The target was the DNA-directed RNA polymerase III 25 kDa polypeptide from Microsporidia.

Target sequence: MFYSAEIEDRVKISLSHLEKEKEVFEELKRKYVGRMLGDCSICILVARVMEVYEYKVCDEFLIARVWFEVLLFKFFEGEVVCGEILEQSEEGMRLGVSFFSELWVTKSGLPPATEKVYVNDCGEKQLVWVWIYRGSKLYFRRNAHVRFRVLDNEKGSSTVLCVLNEAGLGPLEWWV

Starting binder sequence: RRRYRNADEFGSVEMARMLLEGIRDIEDPALKRFAEEQALQYLDVYERYGDPRDPEQLDSEEVEELKEEIREAAAQ

Modelled complex:
């Protein structure tokens, strides 16, 4: 979900005297755009500079103290999202959405009666998870589109924890 | 030093215009495509339902022009 935030920060710019406001804006974009912040928000863009409070000379740089607005995107707790399975391991699986691939489902986030199975793929064993449902085996497949629920995330984490263990979650192909 | 402040929700047209202004500066192709898709989706919602939060009101032709601006910006 998108939301905006106002941030106060300090950025280094050149002593060149020319276009200082443009340099501040460019440095803010380099520092923030595409990065995850401490609350697991992802900065999409720097919207505008509200105010530059001061410029301080420090050796060969100016340090600007700036107040600015950003647009953020965050996966909120309880949100149901669609993505794809990127890999499977003994610890669970990693999911991805288009721009972000650190979405993790642990073993406890898998449906009950989900088991590890090793399958041969061109002479190489690969781990897959299999849900046993009413006597049927339902396989989790790499690149399958899945619905998942976002969990509460630890502050400062670079990963988003998720679950597939509720009705209507998991591979979309299962619910046809 | 960092300070976070949440802002109120924006209108659909307002969100689309914010995304449009920033798309050119997004270097990651996947993030740029995501921003484009979201901006177009906000305008699809606006066309279907309107949005009382938007101070700017657009007719169908103006919405289509804005969609084209978004597509062009994302293609760069």
């Amino acid at each position: 979900m998108f939301y905006s935030a106002e941030i106060e920060d300090r950025v280094k710019i050149s002593l060149s005297h020319l276009e200082k406001e443009k340099e501040v804006f460019e440095e803010l974009k380099r520092k923030y755009v595409g990065r995850m912040l401490g609350d697991c928000s992802i900065c999409i863009l720097v919207a505008r500079v509200m105010e530059v409070y001061e410029y301080k000379v420090c050796d060969e740089f100016l340090i600007a103290r700036v107040w600015f607005e950003v647009l953020l995107f965050k996966f909120f707790e309880g949100e149901v999202v669609c993505g794809e399975i990127l890999e499977q391991s003994e610890e669970g699986m990693r999911l991805g959405v288009s721009f972000f691939s650190e979405l993790w489902v642990t073993k406890s986030g898998l449906p009950p009666a989900t088991e590890k199975v090793y399958v041969n793929d061109c002479g190489e064993k690969q781990l897959v998870w299999v849900w046993i449902y009413r006597g049927s085996k339902l396989y989790f497949r790499r690149n399958a589109h899945v619905r998942f629920r976002v969990l509460d995330n630890e502050k400062g984490s670079s990963t988003v924890l998720c679950v597939l263990n509720e009705a209507g979650l998991g591979p979309l192909e299962w619910w046809v | 030093r960092r300070r976070y402040r949440n802002a109120d929700e924006f209108g659909s047209v307002e969100m689309a215009r914010m995304l449009l202004e920033g798309i050119r500066d997004i270097e990651d192709p996947a993030l740029k495509r995501f921003a484009e898709e979201q901006a177009l989706q906000y305008l699809d919602v606006y066309e279907r339902y309107g949005d009382p939060r938007d101070p700017e009101q657009l007719d169908s032709e103006e919405v289509e022009e804005l969609k084209e601006e978004i597509r062009e910006a994302a293609a760069q």

All structures and changes in binding described here were predicted by computation, and none was observed in an experiment.

The first variant, Y4N/P55A, was expected to enhance affinity greatly. In the binder's first strand, Y4 had made no persistent contact, whereas N4 packed against the target's Y3. Loop position 55 stayed clear of the target with either side chain, pointing to position 4 as the likelier cause, although this pair could not separate them. Both replacements entered the parent sequence, the best design so far.

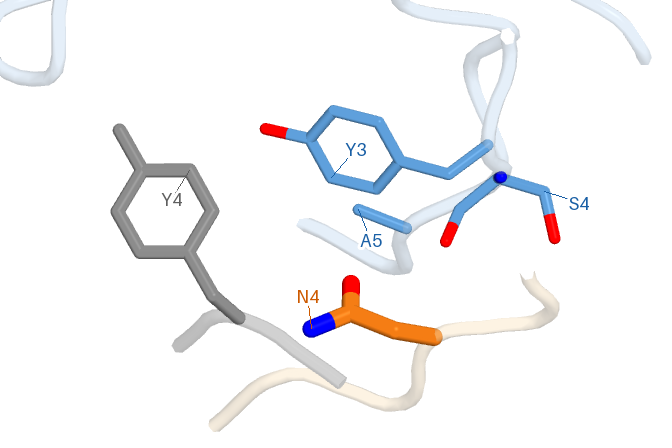
Y4N near target Y3, S4 and A5, with the old binder superimposed on the new pose, the old side chain gray, the new one orange and target residues blue. Here and below, any dashes link polar atoms that lie close in one sampled model; the text follows the consensus of the predictions, so the two can differ.

With R5S, the modelled interaction got weaker. Serine kept this strand position's backbone pairing with the target's S4 but lost a further hydrogen bond that arginine had made there. Binder A7 also let go of target M1 and F2, and binder M18 of L71, suggesting that the disturbance spread. R5 was retained.

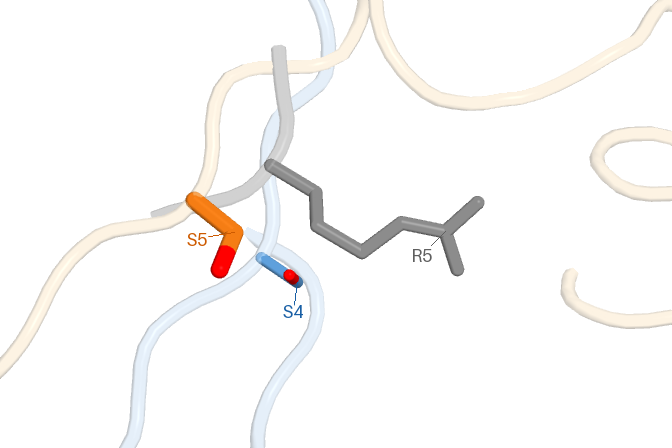
R5S beside target S4.

F10H was predicted to reduce affinity sharply. The binder's loop residue F10 had only brushed target Y3 and S4, and histidine grazed S4 alone, while binder A7 stopped packing against M1. Such light contacts hardly explained the loss; the nonpolar ring may have helped shape the loop. The parent sequence stayed as it was.

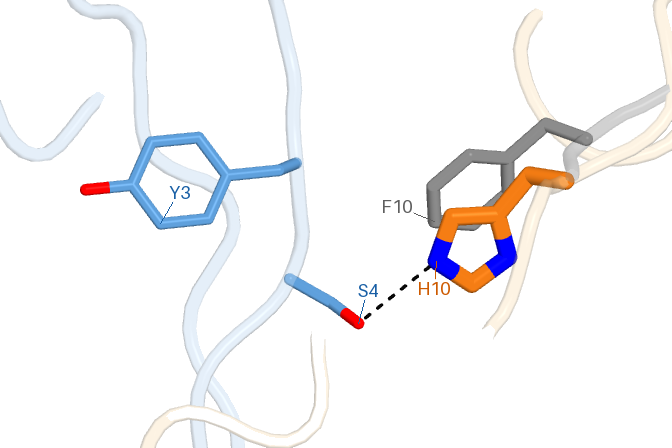
F10H with target Y3 and S4.

F34I made the modelled interaction much weaker. From the binder's second helix, F34 had nestled against three target phenylalanines, F2, F73 and F99. With isoleucine, no reliable binding arrangement emerged. A shorter, branched side chain probably could not fill this aromatic patch, despite being hydrophobic, and F34 was kept.

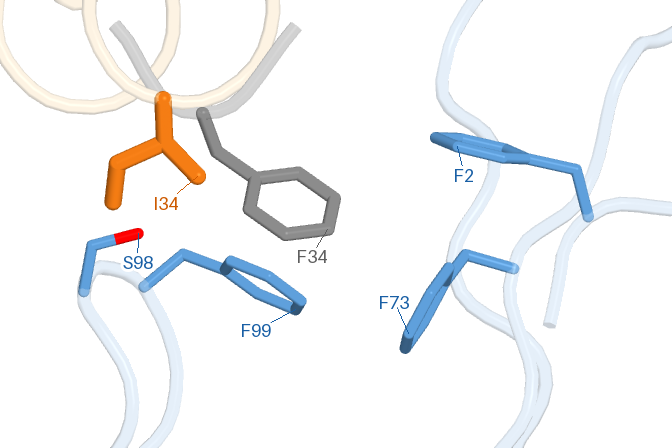
F34I among target F2, F73, S98 and F99, with the variant overlaid on the earlier pose.

For M18Y/L19E, a large drop in affinity was expected. In the binder's first helix, M18 had rested on target L71, and L19 on both F2 and L71. The variant could not be placed on the target with confidence. A bulky ring or a charge on this nonpolar surface could each have been responsible, and neither replacement was adopted.

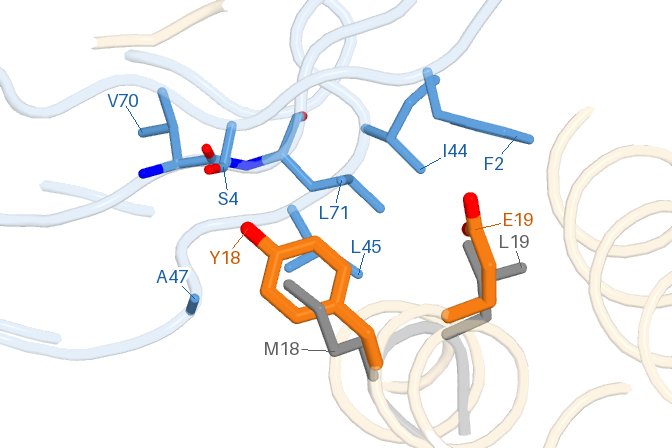
M18Y/L19E near target F2, I44, L45 and L71, with the variant overlaid on the earlier pose.

F10S also weakened the modelled interaction considerably and was discarded. Phenylalanine's slight contact with target Y3 and S4 gave way to a complex with no dependable geometry. Together with the histidine result, this suggested that the binder needed F10 for more than its direct contacts.

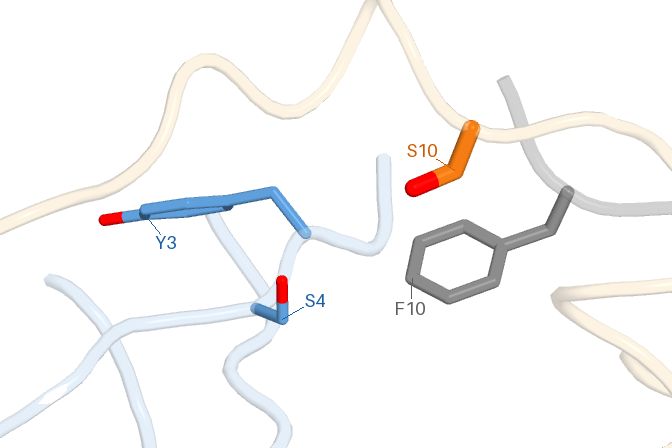
F10S next to target Y3 and S4.

The pair L19V/Q38H was expected to reduce affinity substantially. Binder L19 had packed against target F2 and L71, but the shorter valine only skimmed L45 and L71. In the second helix, H38 lay against F2 as glutamine had. Binder A7 also lost its backbone hydrogen bond to F2. Valine's shorter reach was a plausible cause, though it was not tested alone, and both replacements were dropped.

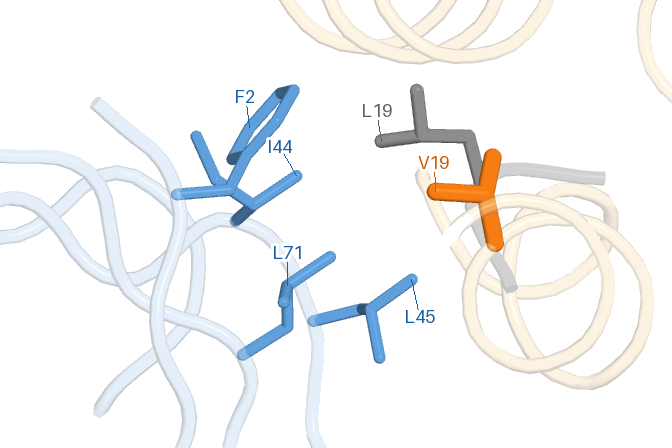
L19V facing target F2, I44, L45 and L71.

Under R1E/D25A, the modelled interaction became far weaker. The binder's first residue made only glancing contact with target E6, I7 and E8 in either form, but glutamate brought a negative charge to that acidic stretch. In the first helix, A25 still touched target K29 but could not form aspartate's salt bridge, and binder A30 left F99. Either change in charge might have mattered, and the parent sequence kept R1 and D25.

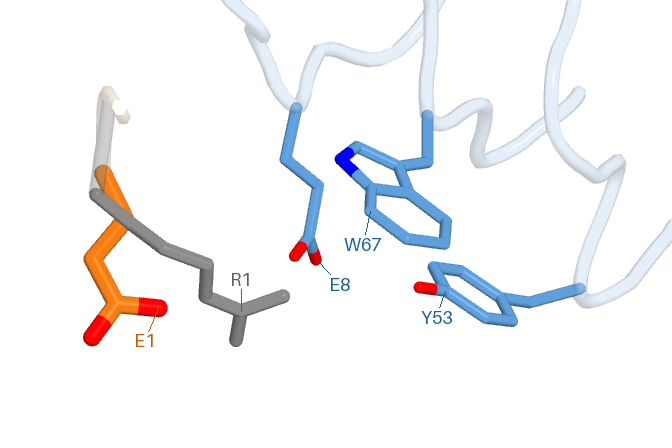
R1E with target E8, Y53 and W67.

F34N was predicted to cut affinity steeply. Where the binder's phenylalanine had engaged target F2, F73 and F99, asparagine left no credible bound arrangement. A small polar amide was presumably a poor partner for those rings, so F34 remained.

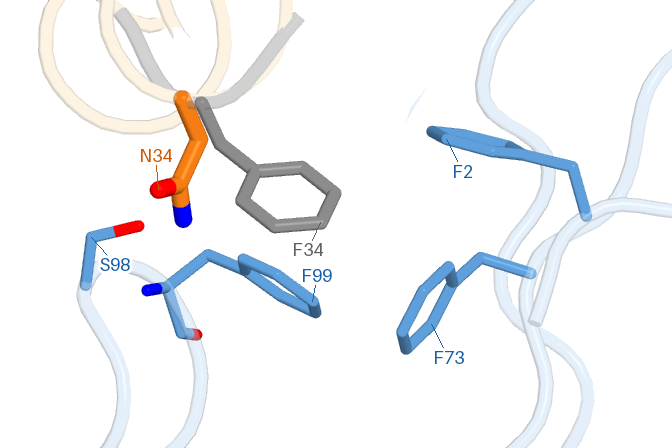
F34N among target F2, F73, S98 and F99, with the variant overlaid on the earlier pose.

The variant F10N/M15L gave a much weaker modelled interaction. Binder N10 formed hydrogen bonds to target S4, which F10 had merely grazed, but in the first helix L15 largely lost methionine's packing against F2 and L71. The binder shifted, gaining a hydrogen bond from Y42 to the backbone of F2 while A7 left M1 and F2, and A30 left F99. The new polar bonds apparently did not compensate, and neither replacement was kept.

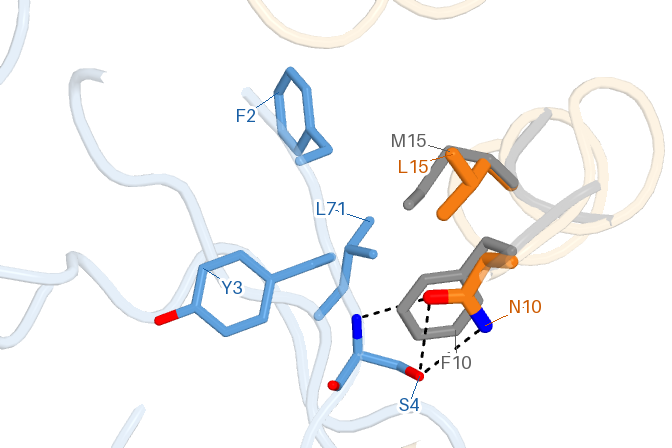
F10N/M15L near target F2, Y3, S4 and L71, with the old binder superimposed on the new pose.

A7F was expected to lower affinity markedly. Alanine in this binder loop had packed against target M1 and formed a backbone hydrogen bond with F2. Phenylalanine preserved the packing but not the bond, suggesting that a large side chain fitted poorly so close to the target's strand. A7 stayed.

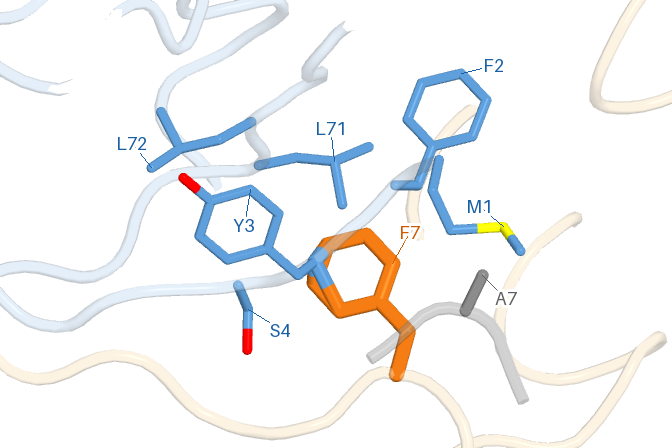
A7F beside target M1, F2, Y3, S4, L71 and L72.

With N4Q/A7L, the modelled interaction again got much weaker. Binder Q4 touched target Y3 just as asparagine had, while L7 held on to M1 but lost the backbone bond to F2. The resemblance to A7F made bulk at position 7 a suspect, without clearing glutamine. The parent sequence was unchanged.

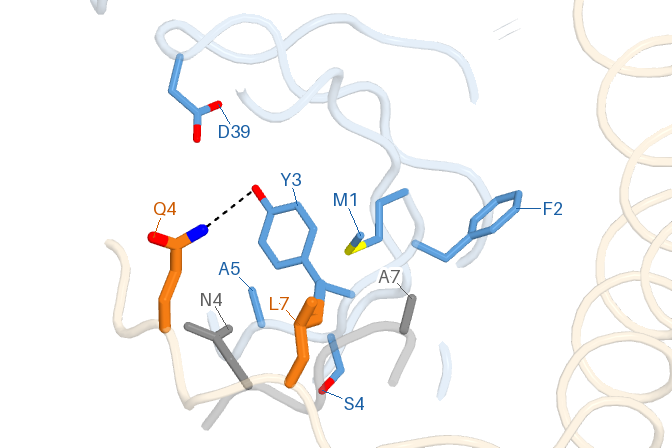
N4Q/A7L along target M1 to A5 and D39, with the old binder superimposed on the new pose.

N4Y, which restored the binder's original tyrosine, was expected to reduce affinity greatly. Tyrosine here packed against target A5 as well as Y3, and binder F34 picked up I44, so the contacts did not explain the loss. Because A55 was still present, this reversal indicated that Y4N had supplied much of the first variant's predicted gain. N4 was retained.

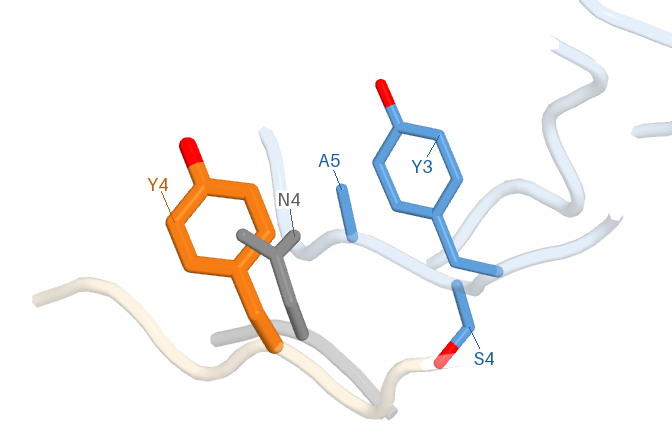
N4Y with target Y3, S4 and A5.

Predicted affinity fell a long way with R2K/A7F. In the binder's strand, R2 had formed a salt bridge with target D39, whereas lysine lay against E6 instead. This time F7 kept both the M1 contact and the backbone bond to F2, so losing that bond could not be the whole story at position 7. Since A7F had already fared badly alone, lysine's share was unclear. Neither was carried forward.

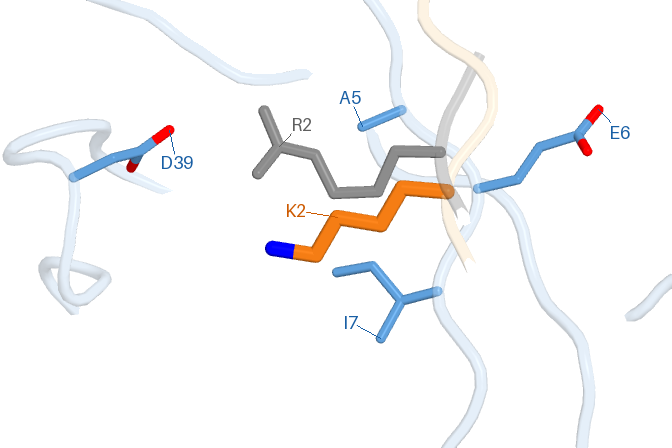
R2K near target A5, E6, I7 and D39.

A7I/Y42F was expected to reduce affinity severely and was set aside. Binder I7 gave up alanine's contacts with target M1 and F2 and packed against S4. In the second helix, F42 lay on F2 as tyrosine had. Position 7 seemed the likelier culprit, although the removal of the hydroxyl was not tested separately.

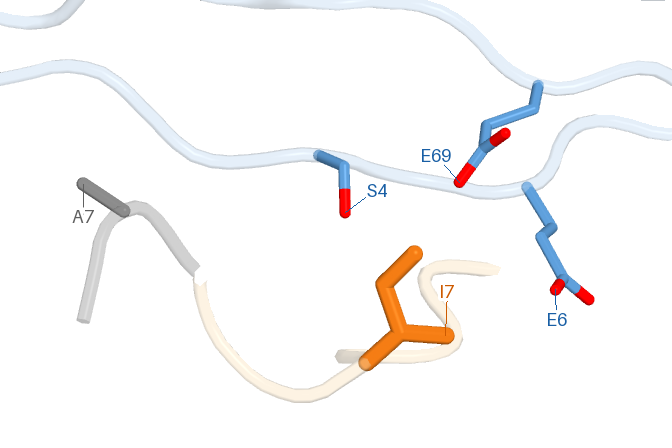
A7I near target S4, E6 and E69, with the old binder superimposed on the new pose.

For R3E/F34I, the modelled interaction was far weaker. The binder's strand residue R3 had packed against target E6, and F34 against F2, F73 and F99, but the variant had no trustworthy placement. Glutamate might have repelled E6, yet F34I alone had produced the same result, so little could be learned about position 3. Both original residues stayed.

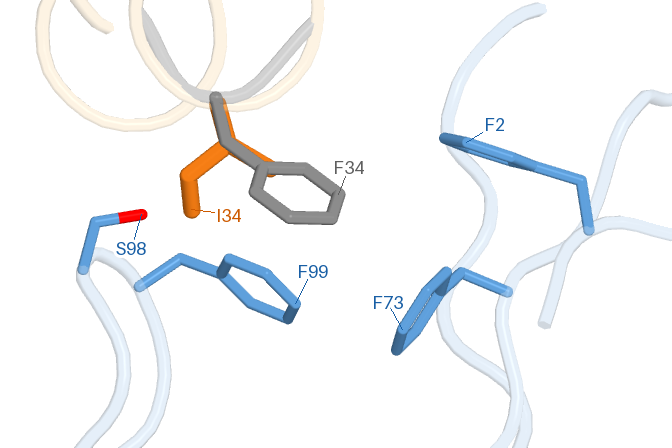
F34I among target F2, F73, S98 and F99, with the variant overlaid on the earlier pose.

G22A was expected to enhance affinity. Glycine in the binder's first helix had scarcely reached target L45, whereas alanine packed against both I44 and L45. Binder E21 also gained contact with L45 and D25 with V33, although L19 lost L71. The added methyl group probably filled a small hydrophobic gap and may also have steadied the helix. A22 joined the parent sequence.

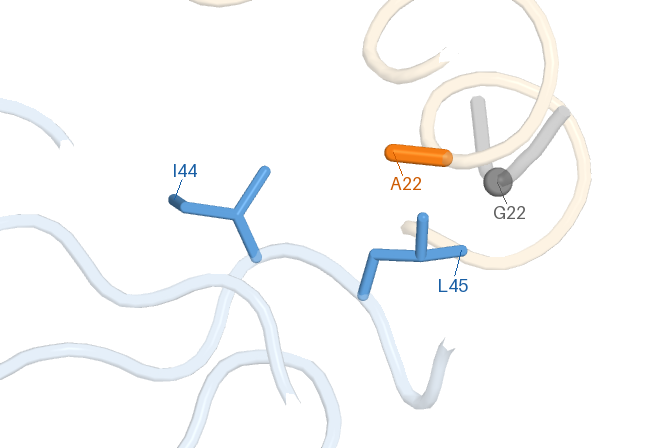
G22A against target I44 and L45.

Relative to this updated parent sequence, A7V/F34A weakened the modelled interaction drastically. Binder A7 had engaged target M1 and F2, and F34 the three phenylalanines, but no convincing complex was found for the variant. Adding bulk in the loop and removing the ring both echoed earlier losses, and their effects could not be separated. Neither replacement was kept.

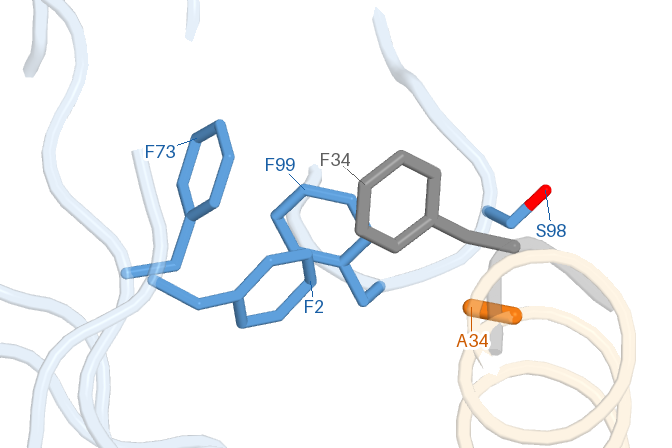
F34A with target F2, F73, S98 and F99.

The best design overall carried Y4N/G22A/P55A. It was expected to bind much more strongly than the starting binder, and its interface was predicted with confidence.

Final binder sequence: RRRNRNADEFGSVEMARMLLEAIRDIEDPALKRFAEEQALQYLDVYERYGDPRDAEQLDSEEVEELKEEIREAAAQ

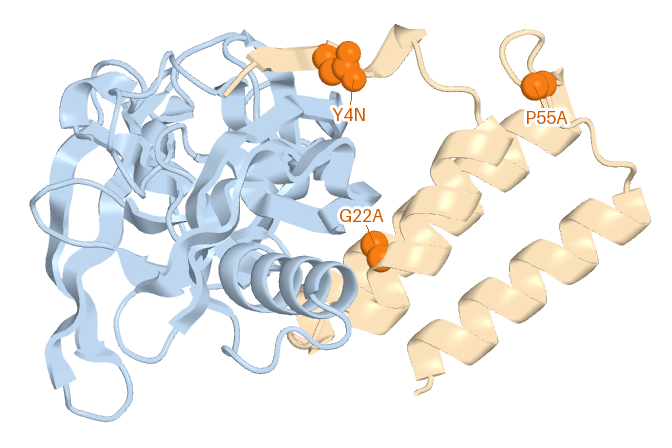
The whole final complex, with the target pale blue, the binder pale orange and side chains that differ from the start shown as orange spheres.

The predictions favored a binder that covered the target's hydrophobic face with two helices. Binder F34 needed its aromatic ring against target F2, F73 and F99, since isoleucine, asparagine and alanine all left the placement uncertain. Binder M15, M18 and L19 supplied long nonpolar side chains around target F2 and L71, though their replacements were only tested in pairs. Alanine suited position 22, against I44 and L45, better than glycine. Binder D25 paired its charge with target K29, while A30 and L31 covered F99 and Q38 and Y42 flanked F2.

Along the target's first strand, the predictions favored backbone pairing through binder R5 and A7, with asparagine rather than tyrosine at position 4 and phenylalanine at position 10. They argued against enlarging A7, putting polar residues at 10, trading R5 for serine or giving up the ring at 34. Less certainly, they discouraged shortening or charging L19 and removing the salt bridges made by R2 and D25.